# Redesigning a minibinder against a hexosyltransferase

The target is a hexosyltransferase, a sugar-transferring enzyme, from Pelobatoidea. The sequence used here may represent a single domain.

Target sequence: MKKPTLSEIHPSIPKSPASTTRHPLVPPYPYPYKFLINPQKKCSNRNPFLVILVPIRCHDLESRLTIRQTWGNESNYPGLNVITLFLVGISTVRTRPVQQMLEEESAAFGDIAQQDFLDTYYNLTLKTLMGMEWVSKFCPSASYVAKIDNDMFINVEYLVHQLLRPELSVRTNYFTGDIYSNTGPLRDPAYKWYVPVEVYPNKTYPPYCVGTAYVFSADMARKIYDIAQVLMAIPMEDVYIGICLFELHIPPTNPPGHIFNRYDKYNRCTFNRLIAVHVRGNDELKTIWDDFWAQKFLSC

Starting minibinder, 84 residues: MSMIEAILELLAKALKIIRETIASYKKFLKQFRADLRELREKGAPPEDIEEAELYVEGAEWAIKFYQKLYKEVKRLYRKYKAMQ

Here is the predicted structure of the unmutated complex.
Amino acid sequence: MKKPTLSEIHPSIPKSPASTTRHPLVPPYPYPYKFLINPQKKCSNRNPFLVILVPIRCHDLESRLTIRQTWGNESNYPGLNVITLFLVGISTVRTRPVQQMLEEESAAFGDIAQQDFLDTYYNLTLKTLMGMEWVSKFCPSASYVAKIDNDMFINVEYLVHQLLRPELSVRTNYFTGDIYSNTGPLRDPAYKWYVPVEVYPNKTYPPYCVGTAYVFSADMARKIYDIAQVLMAIPMEDVYIGICLFELHIPPTNPPGHIFNRYDKYNRCTFNRLIAVHVRGNDELKTIWDDFWAQKFLSC
Amino acid sequence: MSMIEAILELLAKALKIIRETIASYKKFLKQFRADLRELREKGAPPEDIEEAELYVEGAEWAIKFYQKLYKEVKRLYRKYKAMQ
């Protein structure tokens, strides 16, 4: 095995990390975060067609269990080889008991990846980059990856059979979702999400897929992870991934219709034609899923 | 009869694991409640108090969830036990 020197030997915090070069809201990256929990064997001896990455906070067992019982239940999709991985950082509050709790959950389910970055809302970018790292290093045999927020209903069968289409050759350089264009950085420091010129000098952001759900060919995990070692991170995770795609010269691809980032009221036939729809909590997700799954063979 | 015995063995293992899981979350809940109390007493920042509250709520939810699961699995155990 070759040792990639550049991606494995990168500077820690900048040499003058000093507060003078990094806005306090900018995630500290690149940095060699370590896996505290790593289900390395989850992909061993498997060729997953789809890896679903779910960024989530440490405390949120209810959402993890709800997803395991609904669209994230791997046993729903016999023959498709779909796996789900939850992505967490570390808690700023009482780290030791939280770590013990997560380790017990991981021993039971084997579906949690954790690195030692602080799990703040500004560090969502670091969770996604951990997911890219995990796929590239520990699941290189995967065909496709989806990154999905924990408050979504996902029609995995439509995603697999209508969008990705396993009967076709696996794509490369493919990245899709609900694409936003013609956006720009907020330059006023009064905004919570402002981005200073020294972090991103261009007046506009490149096109990006909204962070609620997006899907890409597995080769993109390594490409994004590698370019991220030389790009300054920003707290807007989806915009940052768009910046990575722009620097890679790999623009996102429009999906066939508006099938991501939906807010529709539940209707089984409507949801049967969509991939990603917002839900207002775990009870709603479970109620919708139970009806959707029980009636999946009824015509529309 | 050996199939019913195999089912009962699996259900008994599940009941043991669930009971142990409940005990773990009760231990974590006790620790999280003590942490929250300490943070409130020393006037910790609101965001730290809010996060500590989320861990208490999560552990409380987990205990209720696994207690419900225990009851359902025990009902199945009794059903198959009666078939012997």

The site on the target spans two helices, one carrying L61, E62 and L65, the other P97, V98, M101 and E104. Beside them lie loops bearing R57, C58, H59, S91 and V93. The binder meets this surface with its first and second helices.

All structures and outcomes here are computed, so every effect on binding is a prediction, not a measurement. Each variant is built from and compared with the baseline, the best design so far.

## A52->I

With A52->I, in the binder's second helix, the variant ranks higher. Alanine only grazes the target's V93, while isoleucine lightly reaches both V93 and T95. Elsewhere, the binder's F28 gains contact with the target's P97. The larger hydrophobic side chain may seat the binder better against the loop, and I52 is carried forward.

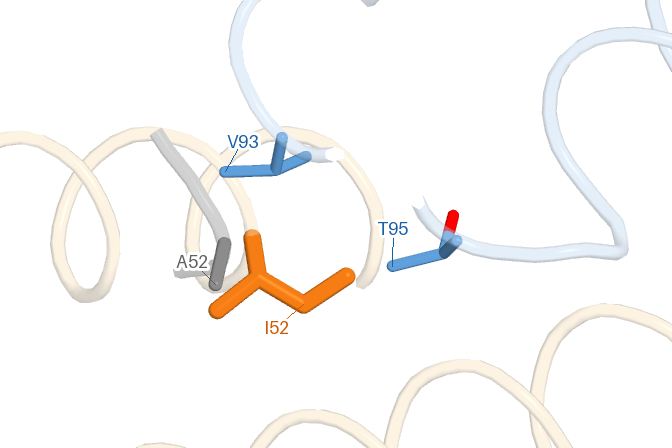
A52->I, with the old side chain in gray, the new one in orange, and target residues V93 and T95 in blue. Throughout, dashed lines are the polar contacts of just the one model drawn; the text counts only contacts that most of the models share.

## L54->F and Y55->L

Pairing L54->F with Y55->L sharply reduces predicted binding. In the baseline's second helix, L54 rests against the target's H59, while Y55 nestles among C58, H59, S91, V98 and M101 and hydrogen-bonds to S91. The variant cannot be placed reliably. Leucine may fail to fill the ring's space, although the pair does not isolate that effect.

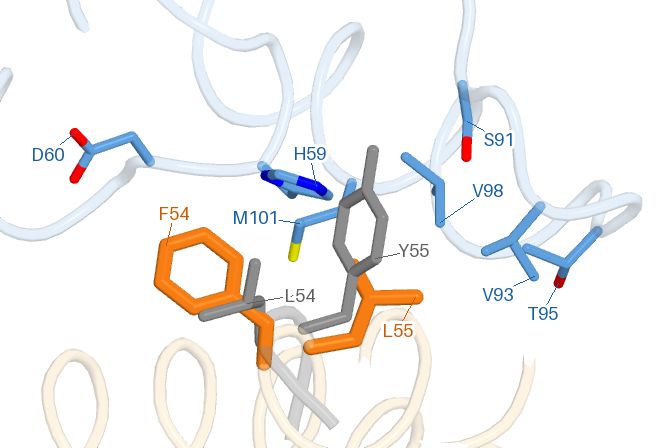
L54->F and Y55->L, with target residues including H59, S91, V98 and M101.

## F28->L and A59->Q

F28->L with A59->Q leaves the ranking about the same. On the first helix, F28 lies across the target's P97, Q100, M101 and E104; on the second, A59 brushes the target's L61. Neither replacement holds a steady contact, and the binder sits differently, so the tie says little about whether the original arrangement needs F28.

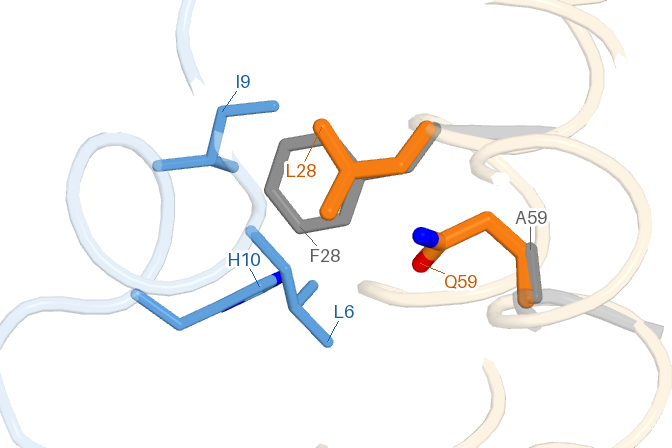
F28->L and A59->Q, with the old binder laid onto the new pose and target residues L6, I9 and H10.

## F65->Y

Predicted binding is essentially unchanged by F65->Y. This second-helix phenylalanine contacts the target's L65 and Q69. Tyrosine keeps the L65 contact and hydrogen-bonds to Q69. The bond may only repay the cost of taking polar groups out of water, and the baseline keeps F65.

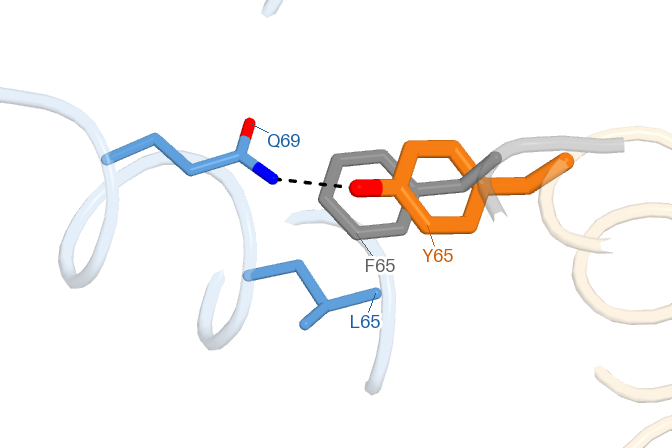
F65->Y beside target residues L65 and Q69.

## Q31->E and L54->F

The variant carrying Q31->E and L54->F ranks about level with the baseline. On the first helix, glutamate touches the target's P97 more lightly than glutamine does. F54 meets the target's H59 as leucine does, and the binder's E51 gains contact and a hydrogen bond with that histidine. Since F54 is tolerated here, Y55->L is the likelier cause of the earlier drop.

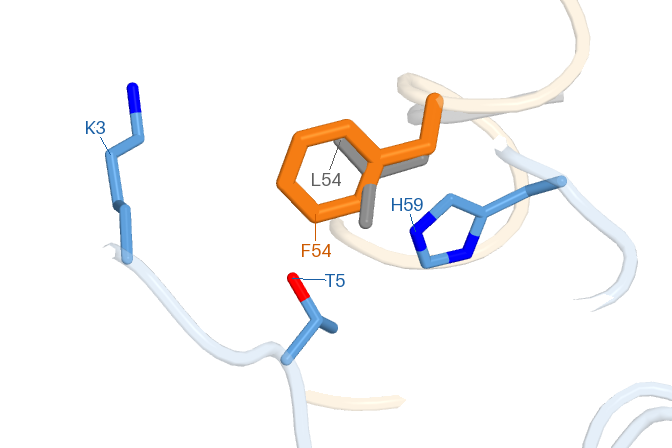
L54->F with target residues K3, T5 and H59.

## S24->T

On its own, S24->T ranks far lower. The first-helix serine hydrogen-bonds to the target's E104, whereas threonine finds no lasting partner and the binder changes position. Threonine also has a hydroxyl, so this small chemical change does not readily explain so large a loss.

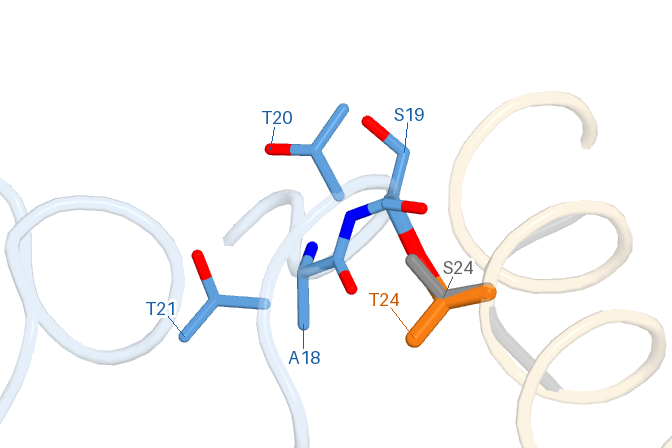
S24->T, with the old binder laid onto the new pose and target residues A18, S19, T20 and T21.

## S24->T and I52->L

When S24->T comes with I52->L, predicted binding is about unchanged. T24 rests against the target's E104 without serine's hydrogen bond. L52 settles against the target's V93, where isoleucine skims V93 and T95. Threonine can therefore fit, though the contacts leave unclear why it fares so differently alongside L52. Neither substitution is kept.

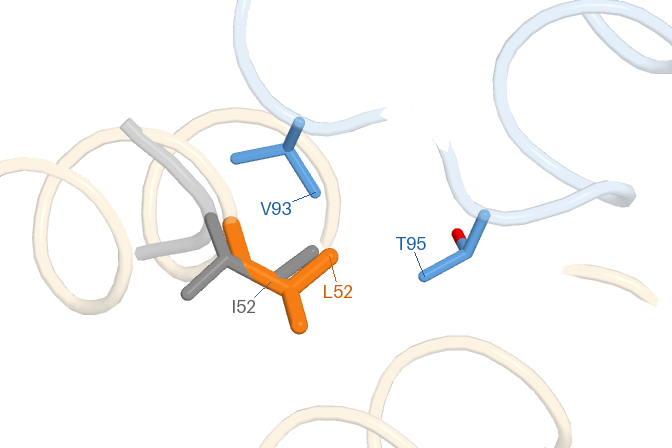
I52->L beside target residues V93 and T95.

## L54->S

L54->S makes little difference to the ranking. Serine, like leucine, contacts the target's H59 despite being smaller and polar, which suggests that position 54 does not depend on hydrophobic bulk.

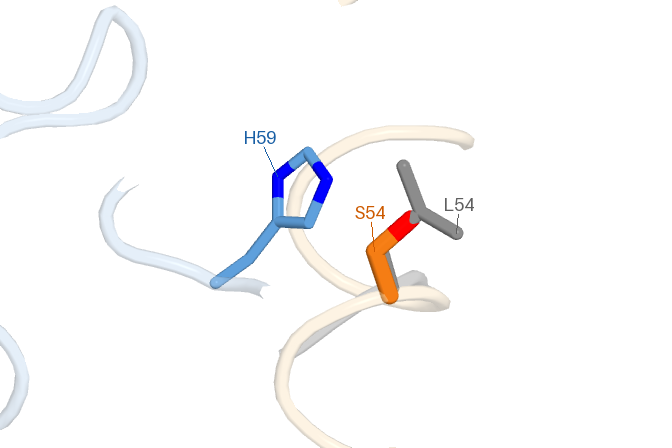
L54->S next to target residue H59.

## G58->L and W61->T

Together, G58->L and W61->T greatly reduce predicted binding. In the baseline's second helix, G58 just reaches the target's H59 and L61, while W61 lies against E62 and L65 and hydrogen-bonds to E62. No dependable arrangement emerges for the variant. Leucine may crowd a close approach, threonine may leave the tryptophan's patch uncovered, or both.

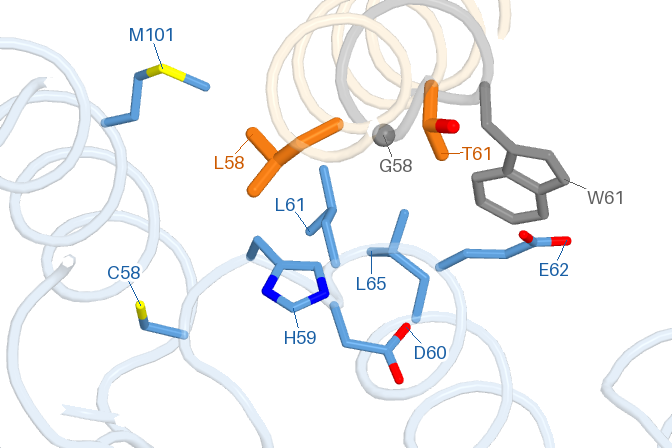
G58->L and W61->T, with target residues including H59, L61, E62 and L65.

## F28->I and D35->E

The first-helix pair F28->I and D35->E ranks far below the baseline. F28 covers the target helix from P97 to E104, whereas D35 only brushes T95 and P97. The variant's placement is too uncertain to assign contacts. Exchanging a flat ring for a branched side chain is a plausible cause, but D35->E could contribute.

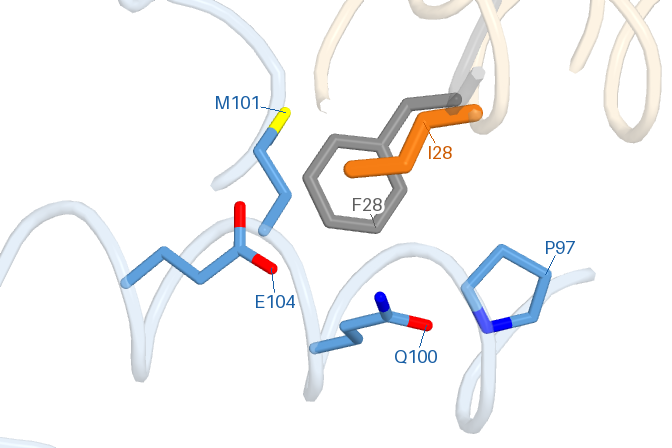
F28->I with target residues P97, Q100, M101 and E104.

## F28->Y

With F28->Y, predicted binding holds roughly steady. Tyrosine retains contact with the target's Q100, M101 and E104, loses P97, and adds hydrogen bonds to E104 and the backbone of Q100. Either ring appears to suit this surface, but the added bonds bring no net gain, and F28 stays.

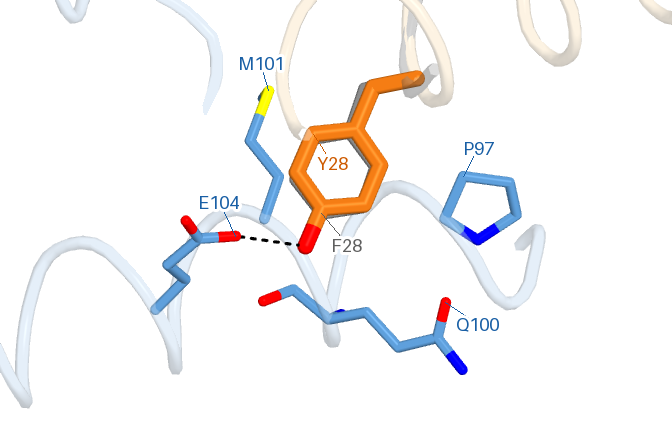
F28->Y with target residues P97, Q100, M101 and E104.

## K27->R and Y55->F

Combining K27->R and Y55->F improves predicted binding. On the first helix, lysine scarcely reaches the target's E104, while arginine forms a salt bridge with it. F55 gives up the hydrogen bond to the target's S91 but keeps the ring's contacts with C58, H59, S91, V98 and M101.

The gain could come from the charge pair, from removing a hydroxyl from partly hydrophobic surroundings, or from both. The two substitutions enter the baseline together.

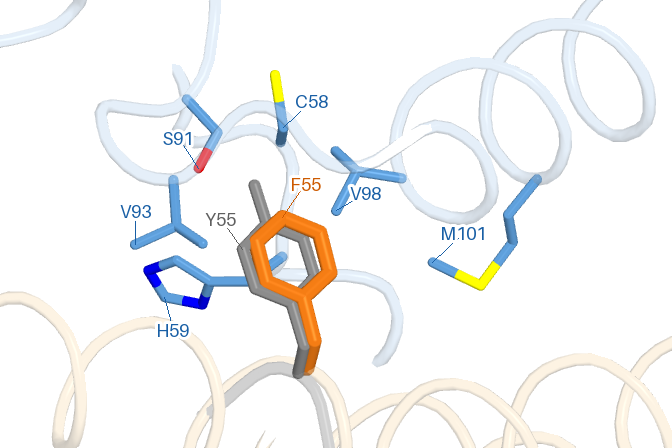
Y55->F among target residues C58, H59, S91, V93, V98 and M101.

## S24->Y and F32->R

S24->Y plus F32->R ranks about even with the new baseline. The binder adopts another pose, in which Y24 meets the target's M1 and P4 in place of serine's bond to E104. The first-helix F32 covers the target's hydrophobic P97, V98 and M101, but R32 has no consistent partner. This tie does not show that the original site accepts either substitution.

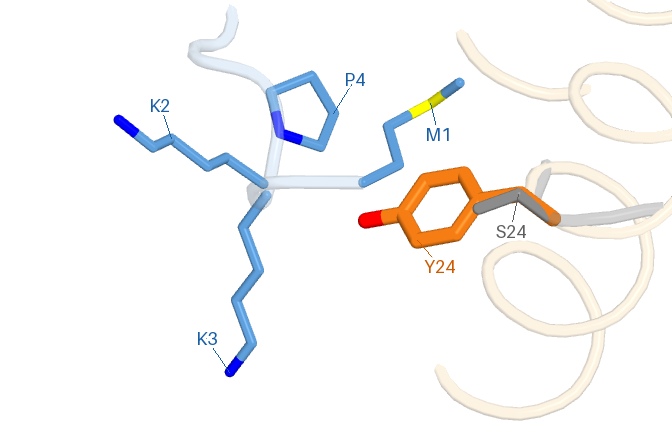
S24->Y, with the old binder laid onto the new pose and target residues M1, K2, K3 and P4.

## L39->W and F55->T

Predicted binding is much reduced by L39->W with F55->T. In the baseline, L39 on the first helix grazes the target's V93, and F55 sits between the target's loops and its V98 and M101. The variant has no trustworthy placement. Threonine is probably too small and polar to replace the ring, though the bulky tryptophan may also interfere.

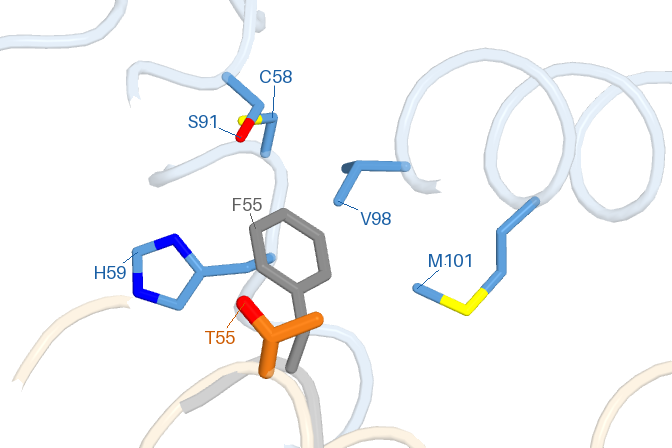
F55->T among target residues C58, H59, S91, V98 and M101.

## Y25->F and F55->A

The variant with Y25->F and F55->A ranks far lower. The first-helix Y25 contacts the target's L61 and M101, sharing M101 with F55, but the variant's own contacts cannot be established. Position 25 loses only a hydroxyl while position 55 loses its whole ring, making F55->A the stronger suspect.

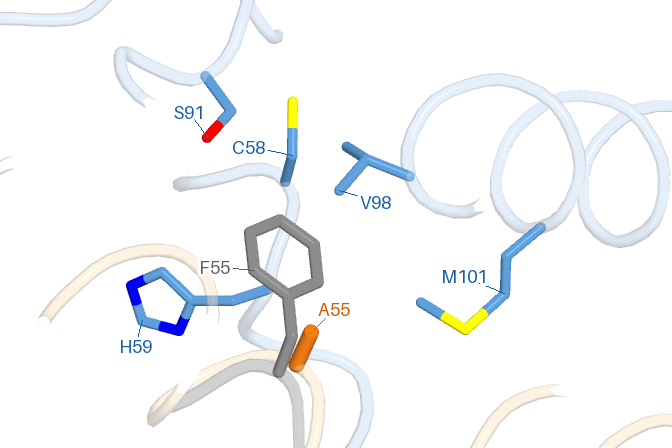
F55->A, with the variant laid onto the earlier design's pose and target residues C58, H59, S91, V98 and M101.

## L54->N

After L54->N, the ranking is about the same, so the baseline stands. Asparagine preserves leucine's contact with the target's H59. The salt bridge from the binder's R27 to the target's E104 disappears without evident cost, a reason for caution in crediting it with the earlier gain.

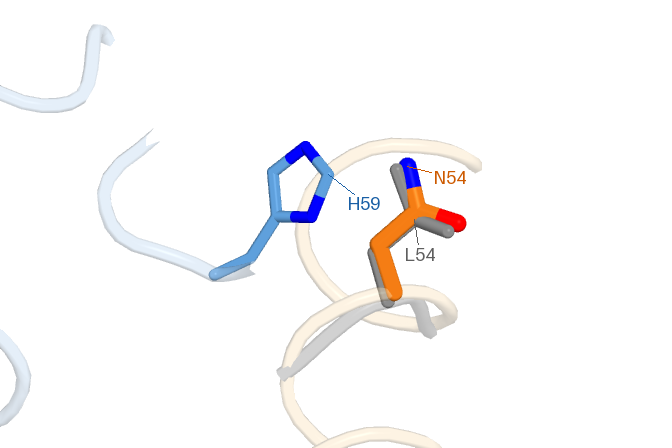
L54->N next to target residue H59.

## What this target wants from a binder

The best design carries K27->R, A52->I and Y55->F. It ranks higher than the starting design, and its interface is predicted with confidence.

Final sequence: MSMIEAILELLAKALKIIRETIASYKRFLKQFRADLRELREKGAPPEDIEEIELFVEGAEWAIKFYQKLYKEVKRLYRKYKAMQ

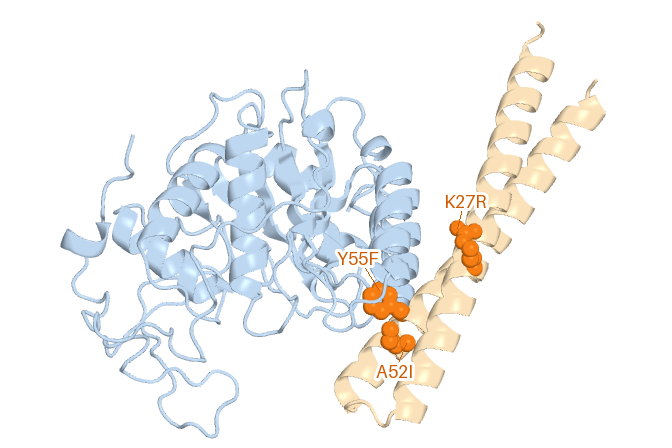
The final complex, with the target in pale blue, the binder in pale orange, and the side chains changed by K27->R, A52->I and Y55->F as orange spheres.

The predictions favor an interface built on aromatic side chains. The clearest case is binder position 55, facing the target's C58, H59, S91, V98 and M101: phenylalanine and tyrosine both fit, while every variant lacking the ring ranks far lower, although each carries a second substitution. The binder's Y25, F28 and F32 gather around the target's M101, with tyrosine also accepted at 28, and its W61, F65 and Y66 cover the target's L65.

Around these rings, the predictions favor isoleucine over alanine at 52, beside the target's V93. The best design also offers S24 and R27 to the target's E104, and E51, never varied, to its R57. Position 54 is permissive, accepting hydrophobic or polar side chains.

The modeled results argue against stripping the ring from 55, making S24->T alone, or pairing G58->L with W61->T or F28->I with D35->E. Extra hydrogen bonds at 28 and 65 bring no clear benefit, so keeping the target's hydrophobic surface covered appears to matter more.